# Reading a nanobody interface on GH24670

A single arginine, in a loop at the edge of the binding site, is the most distinctive residue of this target. It offers a positive charge beside a patch that is otherwise largely greasy, so a binder here has two jobs: pair with the charge and fill the grease. The target is GH24670, a protein from the fruit-fly subfamily Drosophilinae, and the sequence shown may be just one of its domains. The binder is a nanobody, which meets its target mainly through three loops, CDR1, CDR2 and CDR3. Every structure and every binding effect described here is computed; none has been measured.

Target sequence: MSRYAYSDLILEAFIEFQRSMTMDEIVEYVAEMSDSSACEVRLQVDNTLTAAWLHGFVERDNDLYSLAQKVKRLPSDSNLAYR

Starting nanobody: QVQLVESGGGLVQAGGSLRLSCAASGNILRFGIVGWYRQTPGSQRELVATIWPTRRFSAGNTNYVDSVKGRFTISGDNAKNTVYLQMSSLKPEDTAVYYCNLNQISFAKLSEYDYWGQGTQVTVSS

Predicted complex (target, then binder):
């Protein structure tokens, strides 16, 4: 049984919108992309975000989630600048 | 395991154009940042362009090093698992081996994976 069945769509949400997002915004995206209801996906979204936060892939500030710097591929020693 | 294969390199006169392709054995346009890098002998590999491919926006989020802005375009084709670098107005200083890079992130595995192609030679004659 996949513990994080919607994990790919959660990452896609961060890539698609390129900003901090609330739990509700992420749940809405995952539900839409998986043709599921928000109720069906919310627990797994919450579990995945919590695990990603604990492992340093996601930052959490109150109700807002964002990709951590280590995930954003920031070119600290290159000519490329993007966010 | 993802494998990346570059193609499209070759010899071209200054002012000409080439289109590089980076084909992957997996879905590289789903969960990662793709970059083109280039390297000349005796120098470090330098970043040229990056793309975060997205499902809803086929063009994705792109960035370029200043020396190629306006001349090179990075793009993706999700259906073909391929990222392209369209190079125009080529100059002799663009001569290098061009490498495709994928940095792939998995929230399911809480892991980050870095993959490189073998490179393709681009030679721009004056």
């Amino acid at each position: 049984m996949s513990r994080y069945a919607y994990s790919d769509l959660i990452l896609e949400a961060f890539i698609e919108f390129q900003r901090s997002m609330t739990m509700d915004e992420i749940v809405e995206y995952v539900a839409e992309m998986s043709d599921s209801s928000a109720c069906e996906v919310r627990l797994q979204v919450d579990n995945t975000l919590t695990a990603a936060w604990l492992h340093g892939f996601v930052e959490r500030d109150n109700d807002l989630y964002s990709l951590a710097q280590k995930v954003k591929r920031l070119p600290s020693d290159s000519n490329l600048a993007y966010r | 395991q993802v494998q990346l294969v570059e193609s499209g390199g070759g010899l071209v006169q200054a002012g000409g154009s080439l289109r590089l392709s980076c084909a992957a054995s997996g879905n590289i346009l789903r969960f990662g940042i793709v970059g083109w890098y280039r390297q000349t002998p005796g120098s470090q590999r330098e970043l040229v362009a990056t793309i975060w491919p997205t499902r809803r926006f086929s063009a994705g989020n792109t960035n370029y090093v200043d020396s190629v802005k306006g001349r090179f375009t990075i793009s993706g084709d999700n259906a073909k698992n391929t990222v392209y670098l369209q190079m125009s107005s080529l100059k002799p200083e663009d001569t290098a081996v061009y490498y495709c890079n994928l940095n792939q992130i998995s929230f399911a595995k809480l892991s980050e994976y870095d993959y490189w192609g073998q490179g393709t030679q681009v030679t721009v004659s004056s």

Numbering runs sequentially along each chain, so it does not follow antibody conventions. The arginine is the target's R73. In the starting model the binder's I33 and N103 lie against it, N103 also hydrogen-bonds to it, and the binder's E112 forms a salt bridge with it. This starting nanobody is the first working design; a round's replacements are kept only if they outperform it in silico.

## The greasy pocket beneath CDR3

The first round combines T50I in CDR2 with N103F and F107Y in CDR3. The trio is predicted to impair binding severely, and the working design stays as it was. F107 is the binder's deepest anchor, surrounded by the target's I10, L11, F14, T48, F57, V58 and L67. N103 contacts R73, while T50 has no steady contact. The model finds no reliable arrangement for the variant, so its new contacts cannot be read. One possible reason is that tyrosine brings a polar hydroxyl into a mostly hydrophobic pocket, but the three replacements cannot be separated.

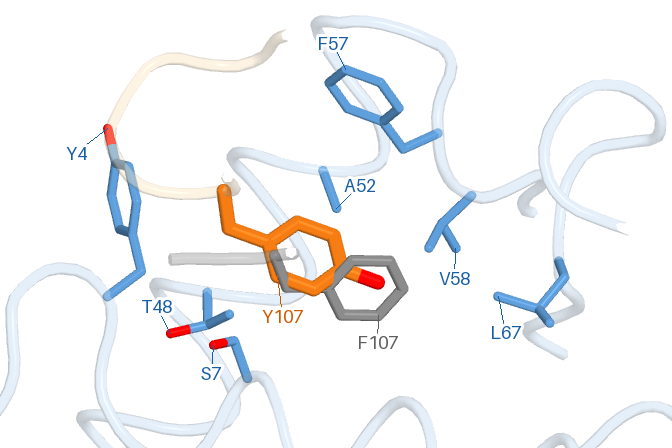
Close-up of F107Y, with the old side chain in gray, the new one in orange and the target's residues, including T48, F57, V58 and L67, in blue. Only one of the repeated predictions is pictured each time, with dashes for its possible hydrogen bonds; the text goes by what most predictions agree on, which may be fewer bonds.

Next come F57I in CDR2 and I105E and S111D in CDR3. Together they underperform by a wide margin in silico and are dropped. The binder's I105 rests on the target's L11, F57 and V71; its S111 only grazes the target's F57, and its own F57 has no steady contact. Again no trustworthy arrangement emerges. A negative charge at position 105 probably suits those hydrophobic neighbors poorly, though the blame may be shared.

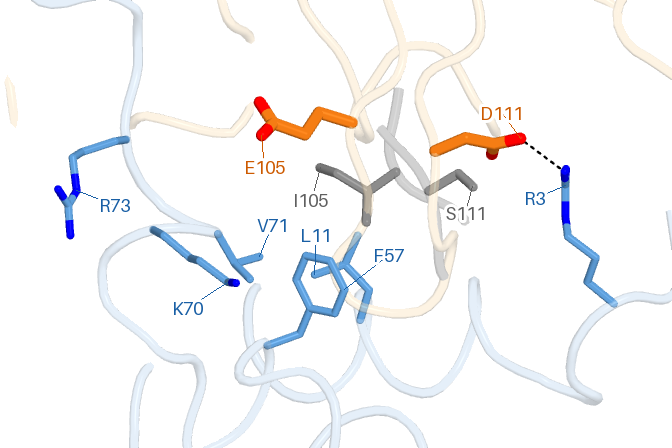
Close-up of I105E and S111D, with the target's L11, F57, K70, V71 and R73 among the residues drawn.

The following round joins F31W in CDR1, R56K in CDR2 and F107I in CDR3. Binding is again predicted to be much weaker, and the working design is unchanged. F31 sits on the target's D8 and L11, and R56 makes only slight contact with E16, Y29 and M33. The variant's placement is too uncertain to interpret. Isoleucine is hydrophobic but lacks the flat aromatic ring of phenylalanine, which may leave the pocket less well filled; the round does not isolate that effect.

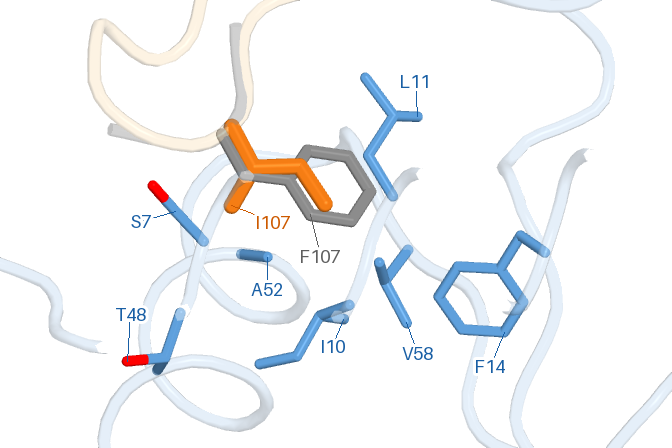
Close-up of F107I, with the target's I10, L11, F14, T48 and V58 among the residues drawn.

## CDR2 and the charged rim

P53A is a lone replacement in CDR2. It is predicted to improve binding, so A53 is carried forward into the working design. P53 had only brushed the target's I15, and A53 has no steady contact at all. Elsewhere, I105 loses its packing on V71. The contacts therefore do not explain the gain. Alanine constrains the backbone less than proline does, which might help the loop settle, but that is only a possibility.

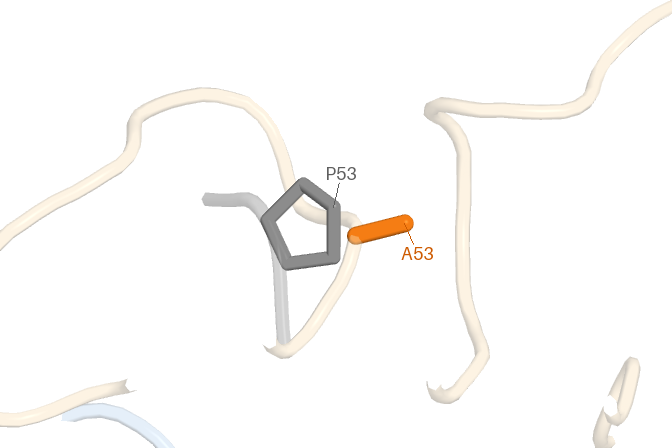
Close-up of P53A, with the old binder laid onto the new pose and no target residue close enough to be drawn.

On this new background, R55A in CDR2 is tried with L110Y and D114Q in CDR3. The combination underperforms heavily in silico and is not kept. Before the change, R55 forms a salt bridge with the target's E12, and D114 forms one with R73. Afterward, A55 keeps only a backbone hydrogen bond to E12, and Q114 packs on P75 instead. Y110 still covers A51, A52 and H55 and adds F57. The binder also shifts, and I33 leaves R73. Losing two charge pairs is a plausible cause, which the extra aromatic contact does not offset.

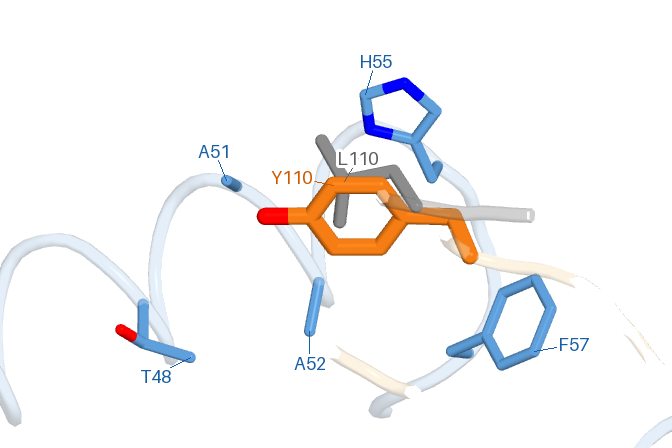
Close-up of L110Y, with the target's T48, A51, A52, H55 and F57 drawn.

F31L in CDR1, A108V and D114F in CDR3 make up another trio, and it too is predicted to impair binding greatly. The working design stands. L31 keeps the target's D8 and L11 but loses E12, while V108 trades a light touch on S7 for packing on Y4. At position 114 the salt bridge with R73 gives way to a glancing contact. Phenylalanine has no charge to pair with the arginine, a likely handicap, though the binder shifts as well and no replacement is isolated.

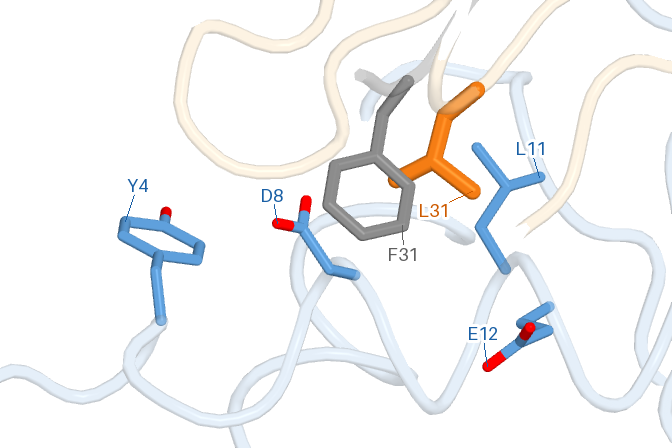
Close-up of F31L, with the target's Y4, D8, L11 and E12 drawn.

S111A, in CDR3, is tested alone. It underperforms in silico, by a clear but not extreme margin, and S111 remains. Both serine and alanine merely graze the target's F57. Around them, I105 regains V71, while W52 loses V71 and N63 loses P75. These small exchanges do not account clearly for the result.

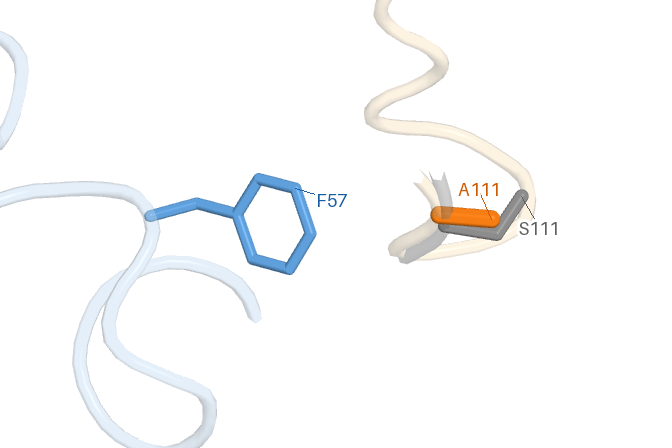
Close-up of S111A, with the target's F57 drawn.

R30K and I33T in CDR1 now join D114R in CDR3. The set is predicted to impair binding strongly, leaving the working design in place. K30 gains a salt bridge with the target's D8, but T33 only skims V71 and K72 where I33 had packed on K72 and R73. D114's salt bridge with R73 disappears, and R114 finds no steady partner. Placing one positive charge near another is probably unfavorable, although I33T may contribute too.

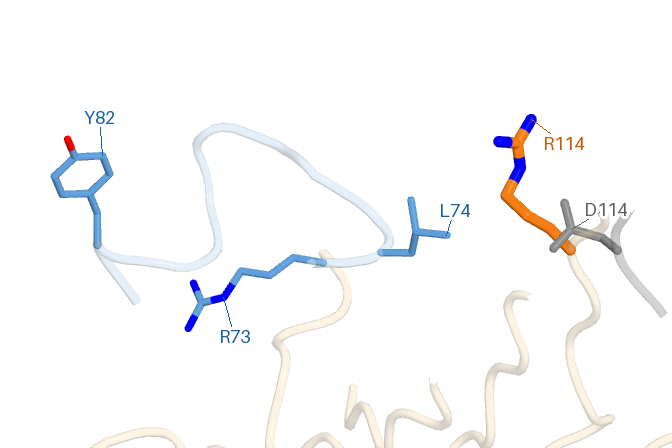
Close-up of D114R, with the target's R73, L74 and Y82 drawn.

## Across the three loops

The next round strips back side chains with F31A in CDR1 and L110D and E112G in CDR3. It underperforms in silico, and the working design is retained. F31 had packed on the target's D8, L11 and E12; A31 offers only a backbone hydrogen bond to T48. L110 had covered A51, A52 and H55, and E112 had lightly touched F57, K70 and R73, but D110 and G112 hold nothing steadily. Lost hydrophobic surface may matter. The binder adopts a different placement, however, so a residue-by-residue comparison is unsafe.

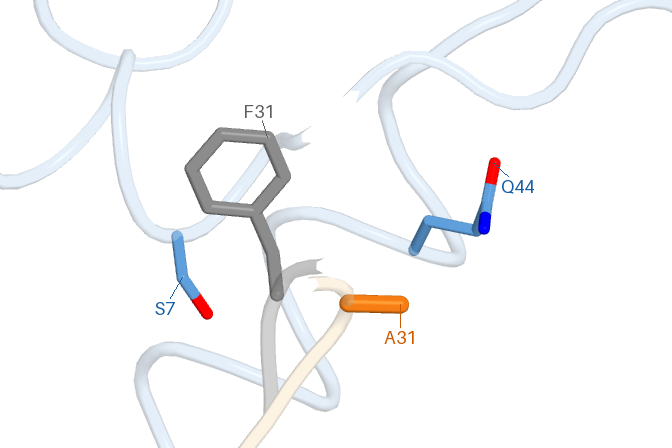
Close-up of F31A, with the old binder laid onto the new pose and the target's S7 and Q44 drawn.

W52L and R55F in CDR2 are then combined with A108T in CDR3. Predicted binding falls sharply, and none of the three is carried forward. W52 spans the target's I15, L67 and V71, whereas L52 reaches only I15 and Q18. F55 packs on E12, E16 and M33 and keeps a backbone hydrogen bond to E12, but the salt bridge is gone. T108 gains hydrogen bonds to S7. The smaller side chain at 52 and the missing charge at 55 could both hurt; the shifted binder also loses I33 and N103 from R73.

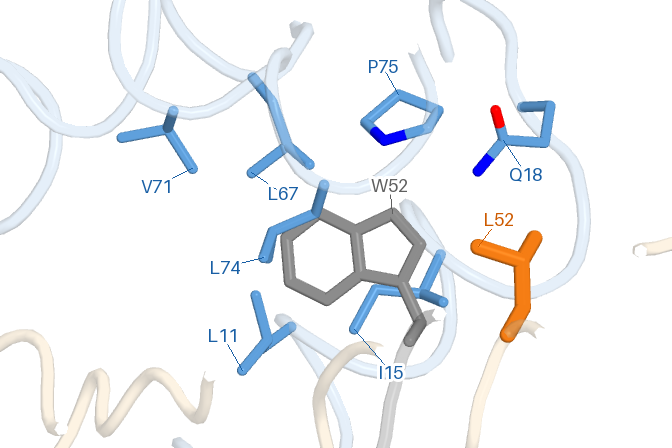
Close-up of W52L, with the target's I15, Q18, L67 and V71 among the residues drawn.

I33V in CDR1 meets T54I and R56P in CDR2. This round is predicted to impair binding, and the working design remains. V33 still packs on the target's R73 but gives up K72; I54 stays on I15 just as T54 did; and position 56 has no steady contact either way. I105 and F107 even gain neighbors, V71 and L67, while W52 loses V71. The contacts give no clear reason for the decline.

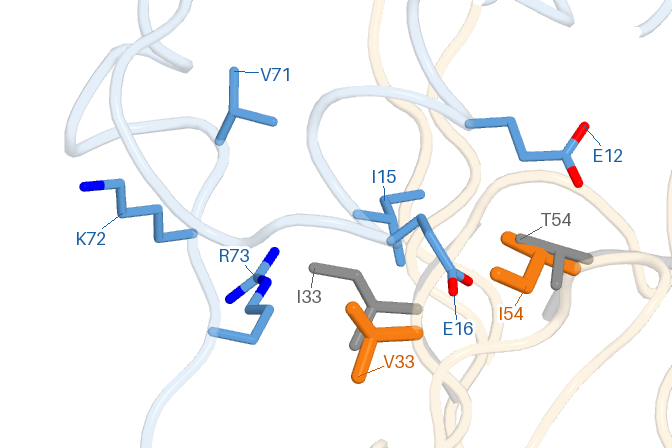
Close-up of I33V and T54I, with the target's E12, I15, E16, V71, K72 and R73 drawn.

## The tip of CDR3

F107M returns to the deep pocket, this time alone. It underperforms by a large margin in silico, and F107 is kept. The phenylalanine packs on the target's I10, L11, F14, T48, F57 and V58, but with methionine the model reaches no dependable placement. Methionine is hydrophobic but not aromatic, so the ring itself may matter here.

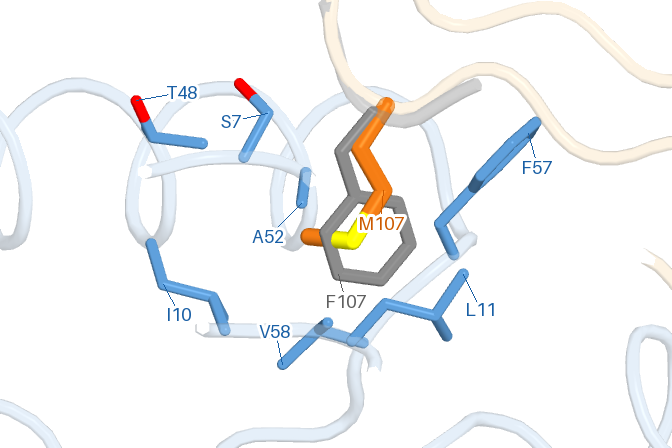
Close-up of F107M, with the target's I10, L11, T48, F57 and V58 among the residues drawn.

S111H, also alone, is likewise predicted to impair binding badly, and the working design keeps its serine. S111 barely meets the target's F57. Histidine is much bulkier and may not fit, but the variant's uncertain placement prevents a direct check.

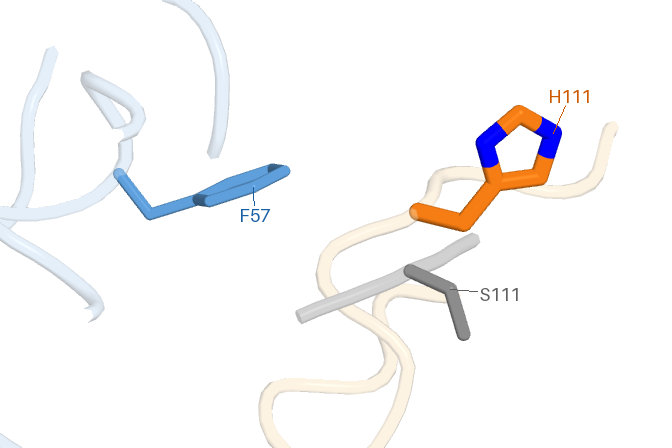
Close-up of S111H, with the target's F57 drawn.

L110V is a subtler swap between two hydrophobic side chains. Even so, the predicted loss is large, and L110 stays. It rests on the target's A51, A52 and H55. Valine is smaller and may cover that surface less fully, though once more no reliable arrangement is available to confirm it.

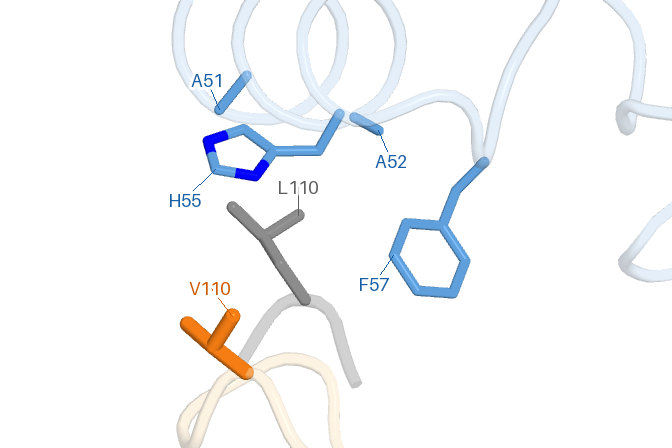
Close-up of L110V, with the variant laid onto the earlier design's pose and the target's A51, A52, H55 and F57 drawn.

A108H brings a large side chain to a position where alanine only grazes the target's S7. It greatly underperforms in silico, so A108 remains. H108 packs on Y4, but neighboring L110 loses A52. The added bulk may disturb the better-filled contact next door.

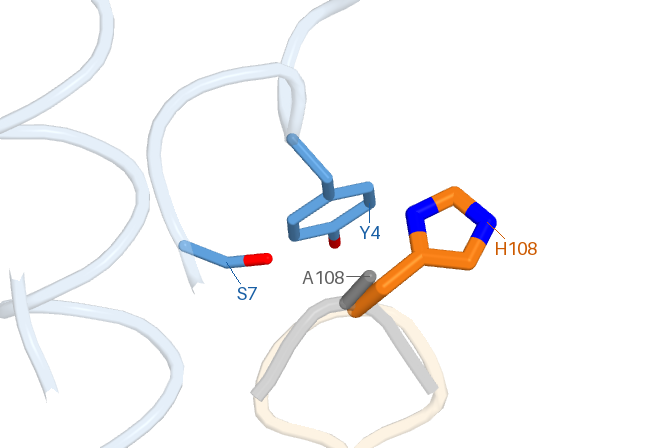
Close-up of A108H, with the target's Y4 and S7 drawn.

## CDR1 beside the arginine

F31P and I33L in CDR1 are joined by S111A in CDR3. The combination is predicted to improve binding by a large margin, and all three replacements enter the working design. P31 keeps the target's D8 and L11, exchanging E12 for Y4. L33 stays on R73 but leaves K72, and A111 still only grazes F57. Around them, R30 gains D8, I105 gains V71 and F107 gains A52, while W52 loses V71 and L110 loses A52. S111A did not help alone, so the benefit probably depends on the CDR1 replacements or on the combination. Proline's rigidity may steady the loop, but the round cannot show which change matters most.

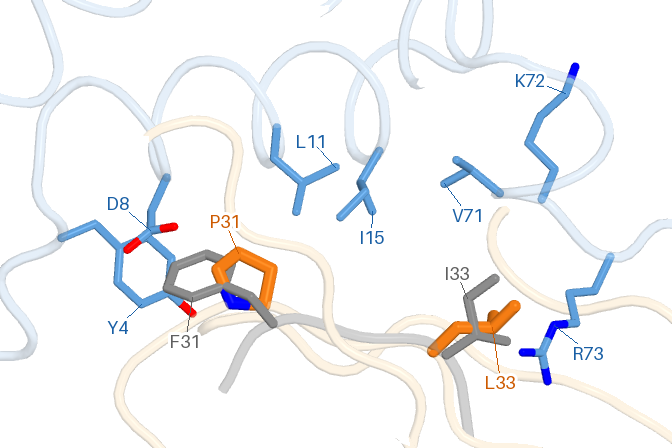
Close-up of F31P and I33L, with the target's Y4, D8, L11, I15, V71, K72 and R73 drawn.

## The complete interface

This last working design is the best overall, and it far outperforms the starting nanobody in silico. It carries F31P, I33L, P53A and S111A.

Best design: QVQLVESGGGLVQAGGSLRLSCAASGNILRPGLVGWYRQTPGSQRELVATIWATRRFSAGNTNYVDSVKGRFTISGDNAKNTVYLQMSSLKPEDTAVYYCNLNQISFAKLAEYDYWGQGTQVTVSS

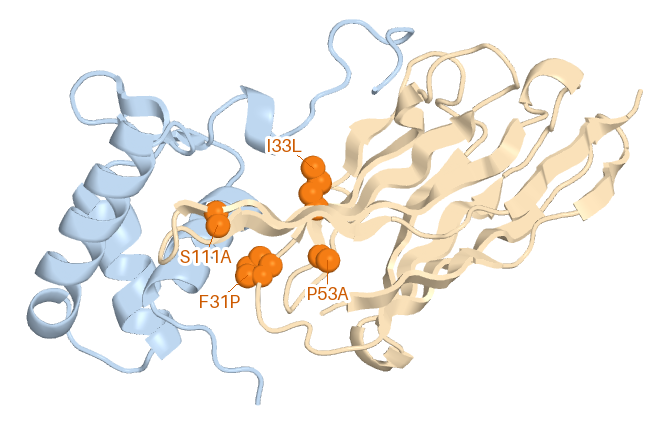
The whole final complex, with the target in pale blue, the binder in pale orange and the side chains that differ from the start as orange spheres.

## What this target wants from a binder

The predictions favor a phenylalanine at binder position 107, deep among the target's I10, L11, F14, T48, A52, F57 and V58. Methionine alone is predicted to be much worse there, and tyrosine and isoleucine also fail in mixed rounds. Beside it, position 110 favors leucine over A51 and H55: even valine alone is costly in the model, and aspartate and tyrosine appear only in losing combinations. A hydrophobic residue at 105 suits L11, F57 and V71, while the warning against a charge there comes from a mixed round.

Around this core, charge should be complementary. D114 and E112 both pair with R73 in the best model, so acidic side chains look suitable; replacing D114 with a neutral or positive residue always accompanies a large predicted loss, though never in isolation. R55 similarly pairs with E12, and its replacements fare poorly in company. W52 offers broad hydrophobic cover over I15, L67 and K72, and shrinking it is doubtful for the same reason.

Lightly touching positions still need care. At 108 the predictions favor small alanine over histidine, and at 111 they disfavor bulky histidine; alanine at 111 is acceptable in the best combination but not helpful alone. At 53, alanine is preferred to proline. In CDR1, proline at 31 and leucine at 33 belong to the best combination, but their separate contributions remain unknown. The safest reading is to keep the greasy core filled, match the charges at its rim, and avoid adding bulk where the binder only grazes the target.